The target was the glycine cleavage system H protein from Rhodospirillales.

Target sequence: MAELFYTQEHQWISIENTVGTVGITDFAQKQLGDLVFVECPEVQKLYYKNEEVAVVESSKAASEVYMPVDGIILEINLILEAKPSLINSDPEGKGWIFRTKISNITDLRQLMDLKNYKSFLEESN

Starting minibinder: SKYMSPAEIQALREALRELFHAYTRAVDAGRAGDPEFVAEMRARIARAVGRVESEDRIELERILREGGDDVPEILRRMMRLVHRRLH

Every structure and binding outcome here came from computational prediction, not from measurement.

The first variant was Arg80Phe+His83Tyr, in the binder's fourth helix. Arg80 had only grazed target Phe37 and Glu81, whereas His83 lay against target Phe37, Glu39, Val55 and Glu57 and hydrogen-bonded to Glu57. The variant was predicted to bind far worse. It could not be placed reliably on the target, so no contacts showed which mutation was responsible.

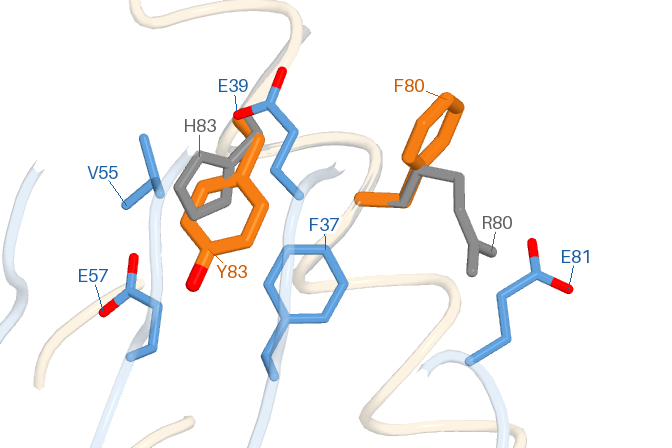
Arg80Phe+His83Tyr overlaid on the earlier pose near target Phe37, Glu57 and Glu81, with old side chains gray, new ones orange and target residues blue. Dashes in these pictures mark polar contacts in a single prediction; only those that persist from model to model count as bonds in the text.

His83Lys changed only that histidine, with its hydrogen bond to target Glu57. The predicted effect was strongly negative, and no dependable binding mode emerged. Despite the nearby glutamates, a flexible, positively charged chain apparently could not replace the compact ring.

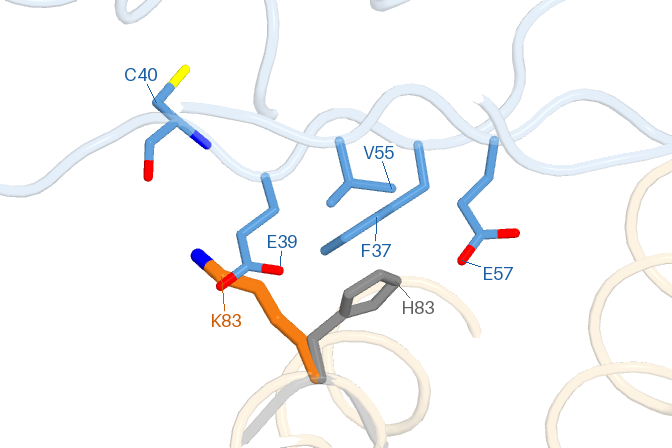
His83Lys overlaid on the earlier pose near target Phe37, Glu39, Val55 and Glu57.

Arg13Asn, in the first helix, replaced an arginine that formed a salt bridge with target Glu57. Predicted binding was far worse, with no convincing placement. Asparagine, short and neutral, probably lacked both the reach and the charge for that pairing.

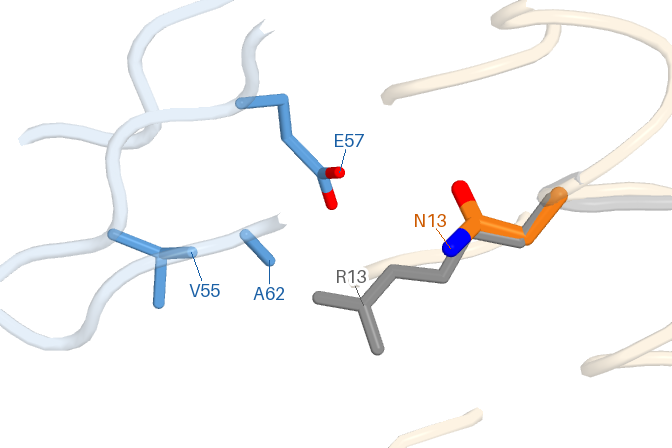
Arg13Asn overlaid on the earlier pose near target Val55, Glu57 and Ala62.

Arg17Lys+Met79Phe altered both helices. Arg17 had formed a salt bridge with target Glu57 and touched the target's loop at Ser59 and Ala61, while Met79 rested on target Phe37 and Glu57. The pair was predicted to bind far worse. Although charge and hydrophobic character were conserved, the modelled complex was too uncertain to reveal a cause.

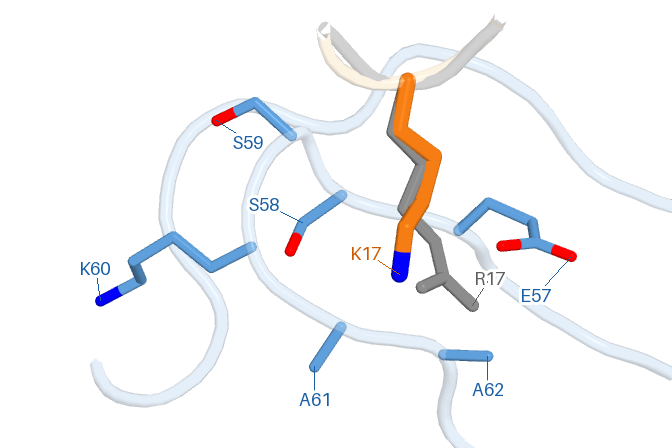
Arg17Lys overlaid on the earlier pose near target Glu57 through Ala62.

His21Leu replaced a first-helix histidine that touched target Ser59. The predicted effect was positive, and this variant became the current lead. Leucine touched the same serine, so the contacts did not explain the gain, though its greater preference for helices may have helped.

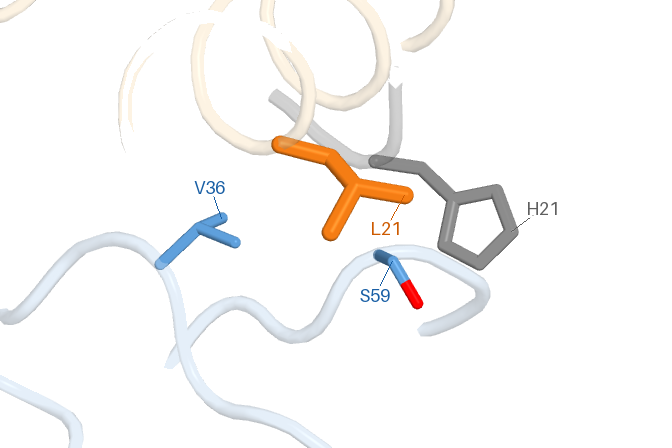
His21Leu with target Val36 and Ser59.

Phe20Val, made on that lead, removed a first-helix ring lying against target Val36 and Phe37. The variant was predicted to bind far worse. The binder shifted, bringing the valine to target Leu78 and Ala82, while binder Arg17 and Leu21 lost touch with target Ala61 and Ser59, respectively. The large ring had probably helped seat the helix on the hydrophobic strand.

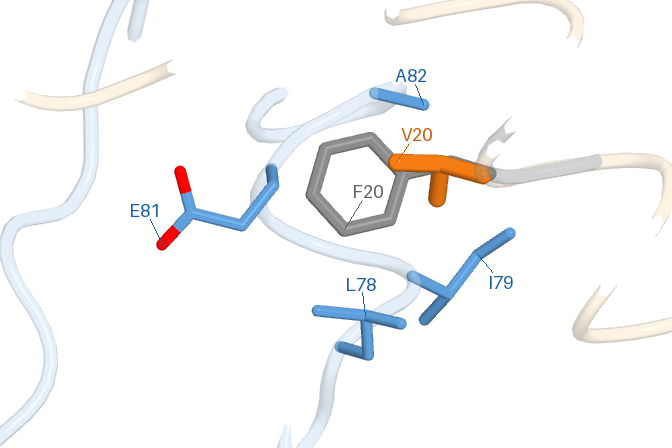
Phe20Val near target Leu78 and Ala82, with the old binder overlaid on the new pose.

Thr24His changed a residue one turn further along, which had no consistent target contact. The predicted effect was strongly positive, and the mutation joined Leu21 in the current lead. Histidine hydrogen-bonded to the backbone of target Val36 and nestled against target Val36 and Pro84. Binder Leu21 also reached that valine, and binder His83 gained a hydrogen bond to target Glu39. The longer side chain seemed to span a gap that threonine could not.

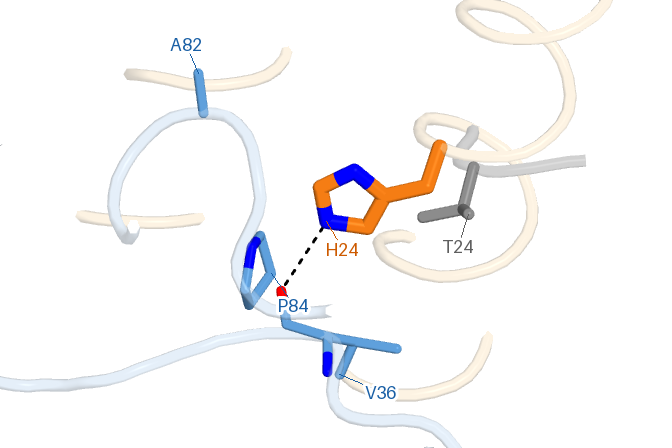
Thr24His with target Val36, Ala82 and Pro84.

Leu86Ala+His87Arg altered the binder's C-terminus, where Leu86 made no lasting contact and His87 touched and hydrogen-bonded to target Glu52. The variant was predicted to bind better, and both mutations entered the current lead. Ala86 stayed clear of the target, Arg87 formed salt bridges with target Glu39 and Glu52, and binder Arg17 gained a hydrogen bond to the backbone of target Lys60. Charge pairing was a plausible reason, but neither mutation was tested alone.

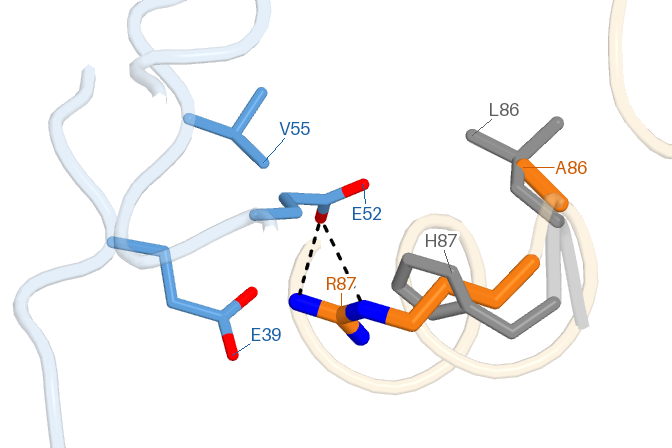
Leu86Ala+His87Arg with target Glu39, Glu52 and Val55.

Ala22Glu put a charge at a first-helix position with no regular target contact. Predicted binding was about the same, and the mutation was not kept. Glutamate found no steady partner either, presumably because it pointed away from the interface.

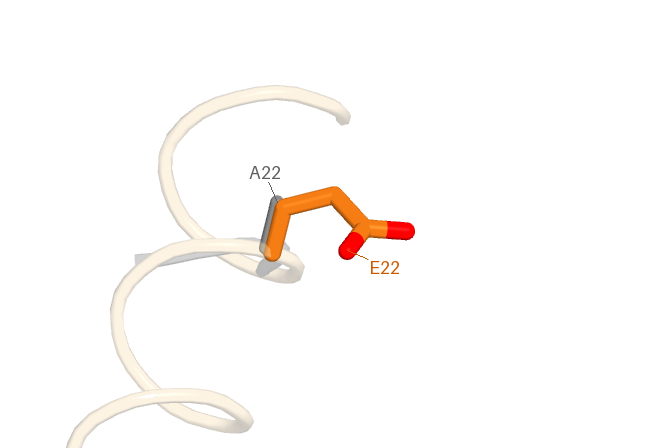
Ala22Glu, with no target residue close enough to draw.

Phe20Ile+Arg80Tyr replaced the ring on target Val36 and Phe37 and an arginine that now leaned on target Glu39. The predicted effect was strongly negative. Ile20 kept both partners and Tyr80 touched target Phe37 and Glu39, while binder Arg17 traded packing against target Lys60 for Val36. A branched side chain may have fitted less well than a flat ring, but the tyrosine could also have contributed.

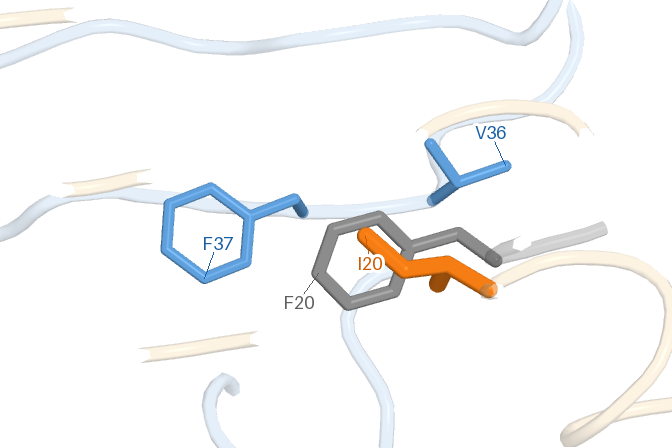
Phe20Ile with target Val36 and Phe37.

Met79Tyr exchanged the methionine resting on target Phe37 and Glu57. This variant was predicted to bind far worse. Tyrosine kept those neighbors, and binder Arg76 gained a hydrogen bond to the backbone of target Glu81. However, binder Arg13 and Arg17 lost some packing, and Arg87 lost its salt bridge to target Glu39. A rigid ring probably disturbed a fit that flexible methionine allowed.

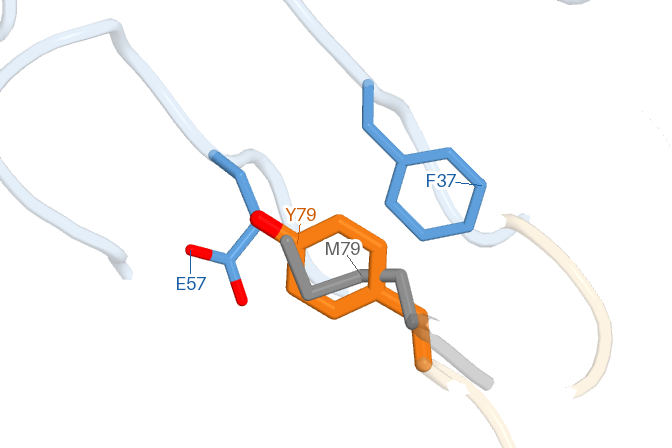
Met79Tyr with target Phe37 and Glu57.

His24Met+Arg76Lys replaced the histidine bonded to the backbone of target Val36, along with an arginine that touched target Phe37 and formed a salt bridge with Glu81. The predicted effect was negative. Met24 touched only the valine, without a hydrogen bond, and Lys76 kept the phenylalanine contact but swapped the salt bridge for a backbone hydrogen bond. Either loss could have mattered.

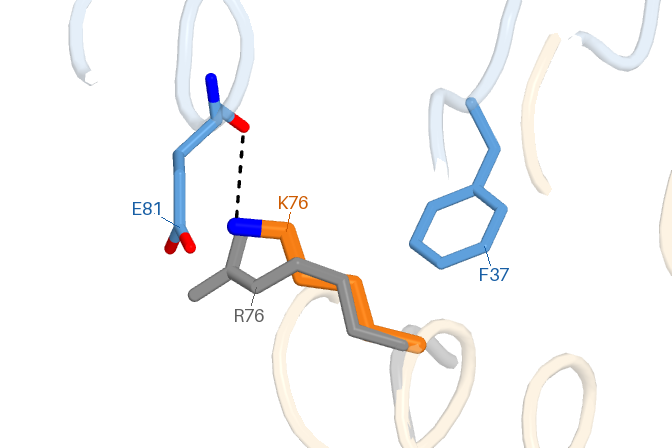
Arg76Lys with target Phe37 and Glu81.

His83Arg changed the ring that sat on target Phe37 and Val55 and now hydrogen-bonded to both Glu39 and Glu57. Binding was predicted to be far worse. Arginine still touched target Val55 but paired with Glu52, abandoning the other partners. Binder Arg80 gained a salt bridge to target Glu39 as binder Arg87 lost its own. New charge pairs apparently could not make up for histidine's close fit.

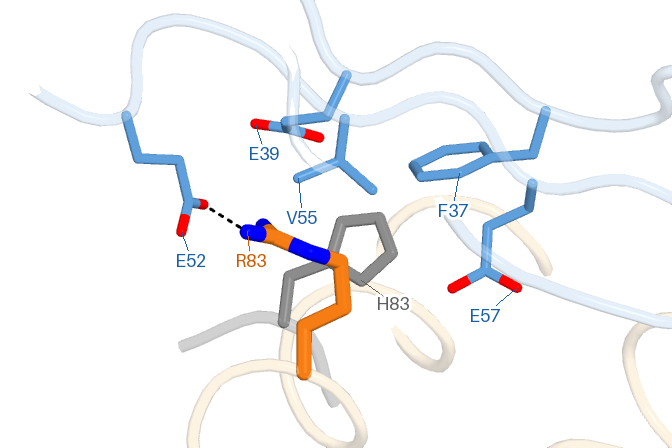
His83Arg with target Phe37, Glu39, Glu52, Val55 and Glu57.

Arg17Glu reversed the charge of a residue that paired with target Glu57, lay along Ser58 through Ala61 and bonded to the Lys60 backbone. The predicted effect was strongly negative, and the binder had no trustworthy placement. Glutamate probably repelled target Glu57, and it could not donate hydrogen bonds as arginine did.

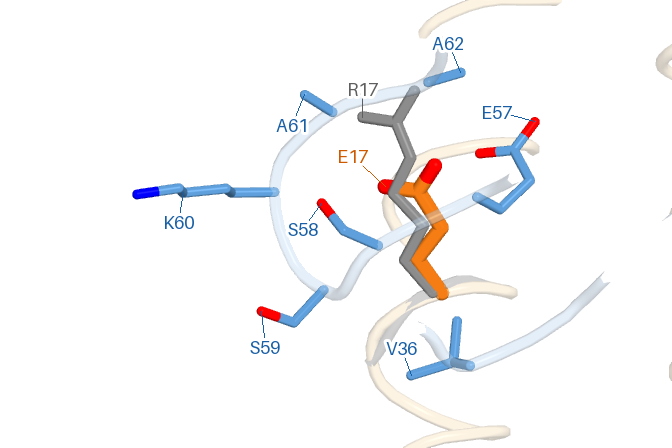
Arg17Glu overlaid on the earlier pose near target Val36 and Glu57 through Ala62.

His24Asn put a smaller polar group in place of the ring contacting target Val36 and Pro84. The variant was predicted to bind worse. Asparagine merely brushed the valine and was probably too short to reproduce the backbone hydrogen bond.

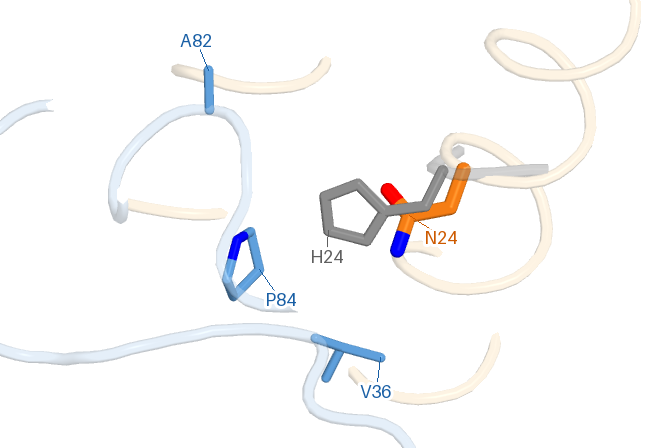
His24Asn with target Val36, Ala82 and Pro84.

His24Met replaced the same hydrogen-bonding ring, this time leaving binder Arg76 intact. The predicted effect was negative. Methionine reached target Val36 but lost the hydrogen bond and the contact with Pro84, suggesting that length alone was insufficient. This mutation could therefore have accounted for the decline of His24Met+Arg76Lys.

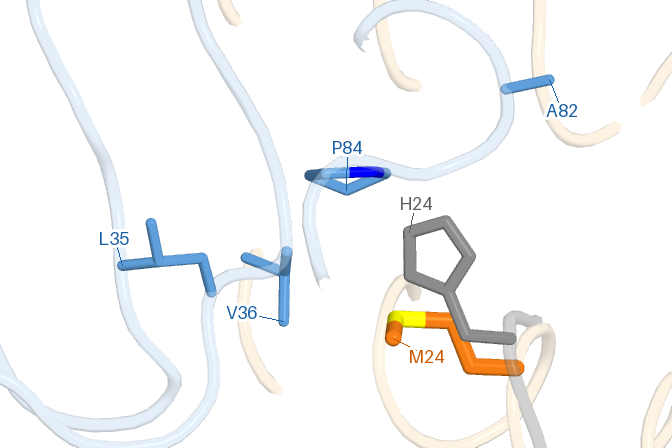
His24Met with target Leu35, Val36, Ala82 and Pro84.

Phe20Ile+Leu21Tyr changed two neighbors that lay against target Val36, with Phe20 also covering target Phe37. The pair was predicted to bind far worse. Both new residues kept the same partners, so the contacts offered no explanation. Losing the ring at position 20 was a feature shared with earlier declines, although crowding by tyrosine was also possible.

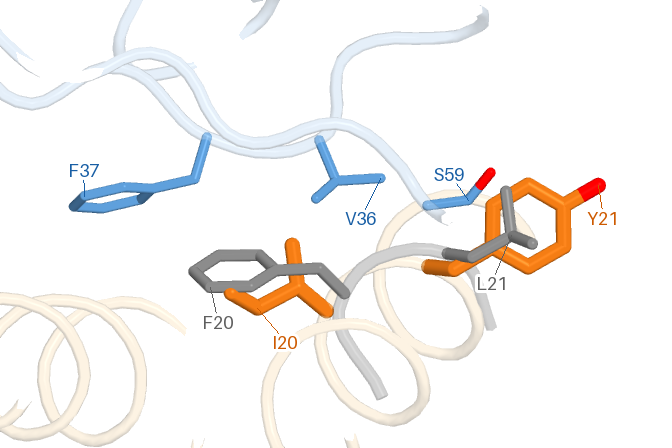
Phe20Ile+Leu21Tyr with target Val36, Phe37 and Ser59.

The best design overall carried His21Leu+Thr24His+Leu86Ala+His87Arg. It was predicted to bind far better than the start, with a confidently modelled interface.

Its sequence: SKYMSPAEIQALREALRELFLAYHRAVDAGRAGDPEFVAEMRARIARAVGRVESEDRIELERILREGGDDVPEILRRMMRLVHRRAR

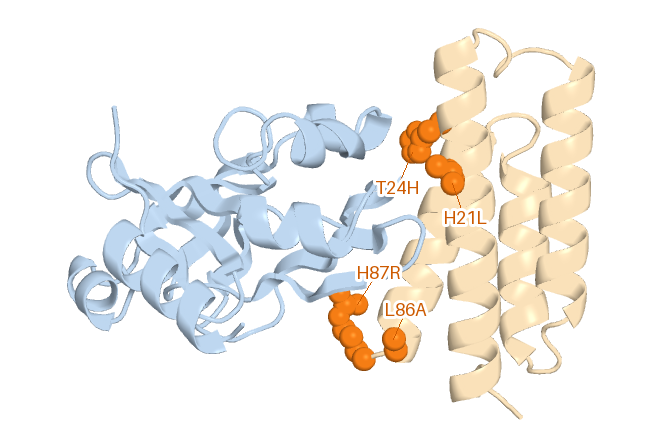
The final complex, with the target pale blue, the binder pale orange and side chains that differ from the start as orange spheres.

Against this target, the predictions favored a binder that covered its hydrophobic Val36 and Phe37 and supplied partners for the surrounding glutamates. On the binder's first helix, that meant arginines at 13 and 17 for target Glu57, phenylalanine at 20, leucine at 21, and histidine at 24 to combine packing with a backbone hydrogen bond. On the fourth helix, they favored flexible methionine at 79 and compact histidine at 83, between target Glu39 and Glu57. Binder Arg76 and Arg87 added salt bridges, although each was changed only alongside another residue.

The predictions disfavored removing or reversing the positive charges facing target Glu57, placing tyrosine at binder position 79, or exchanging either interface histidine for the alternatives tried, even positively charged ones at 83. Every variant with a smaller, branched residue at 20 also fared poorly, whereas position 22 tolerated glutamate. Opposite charge appeared to help predicted binding only where the side chain's shape and reach also suited the site.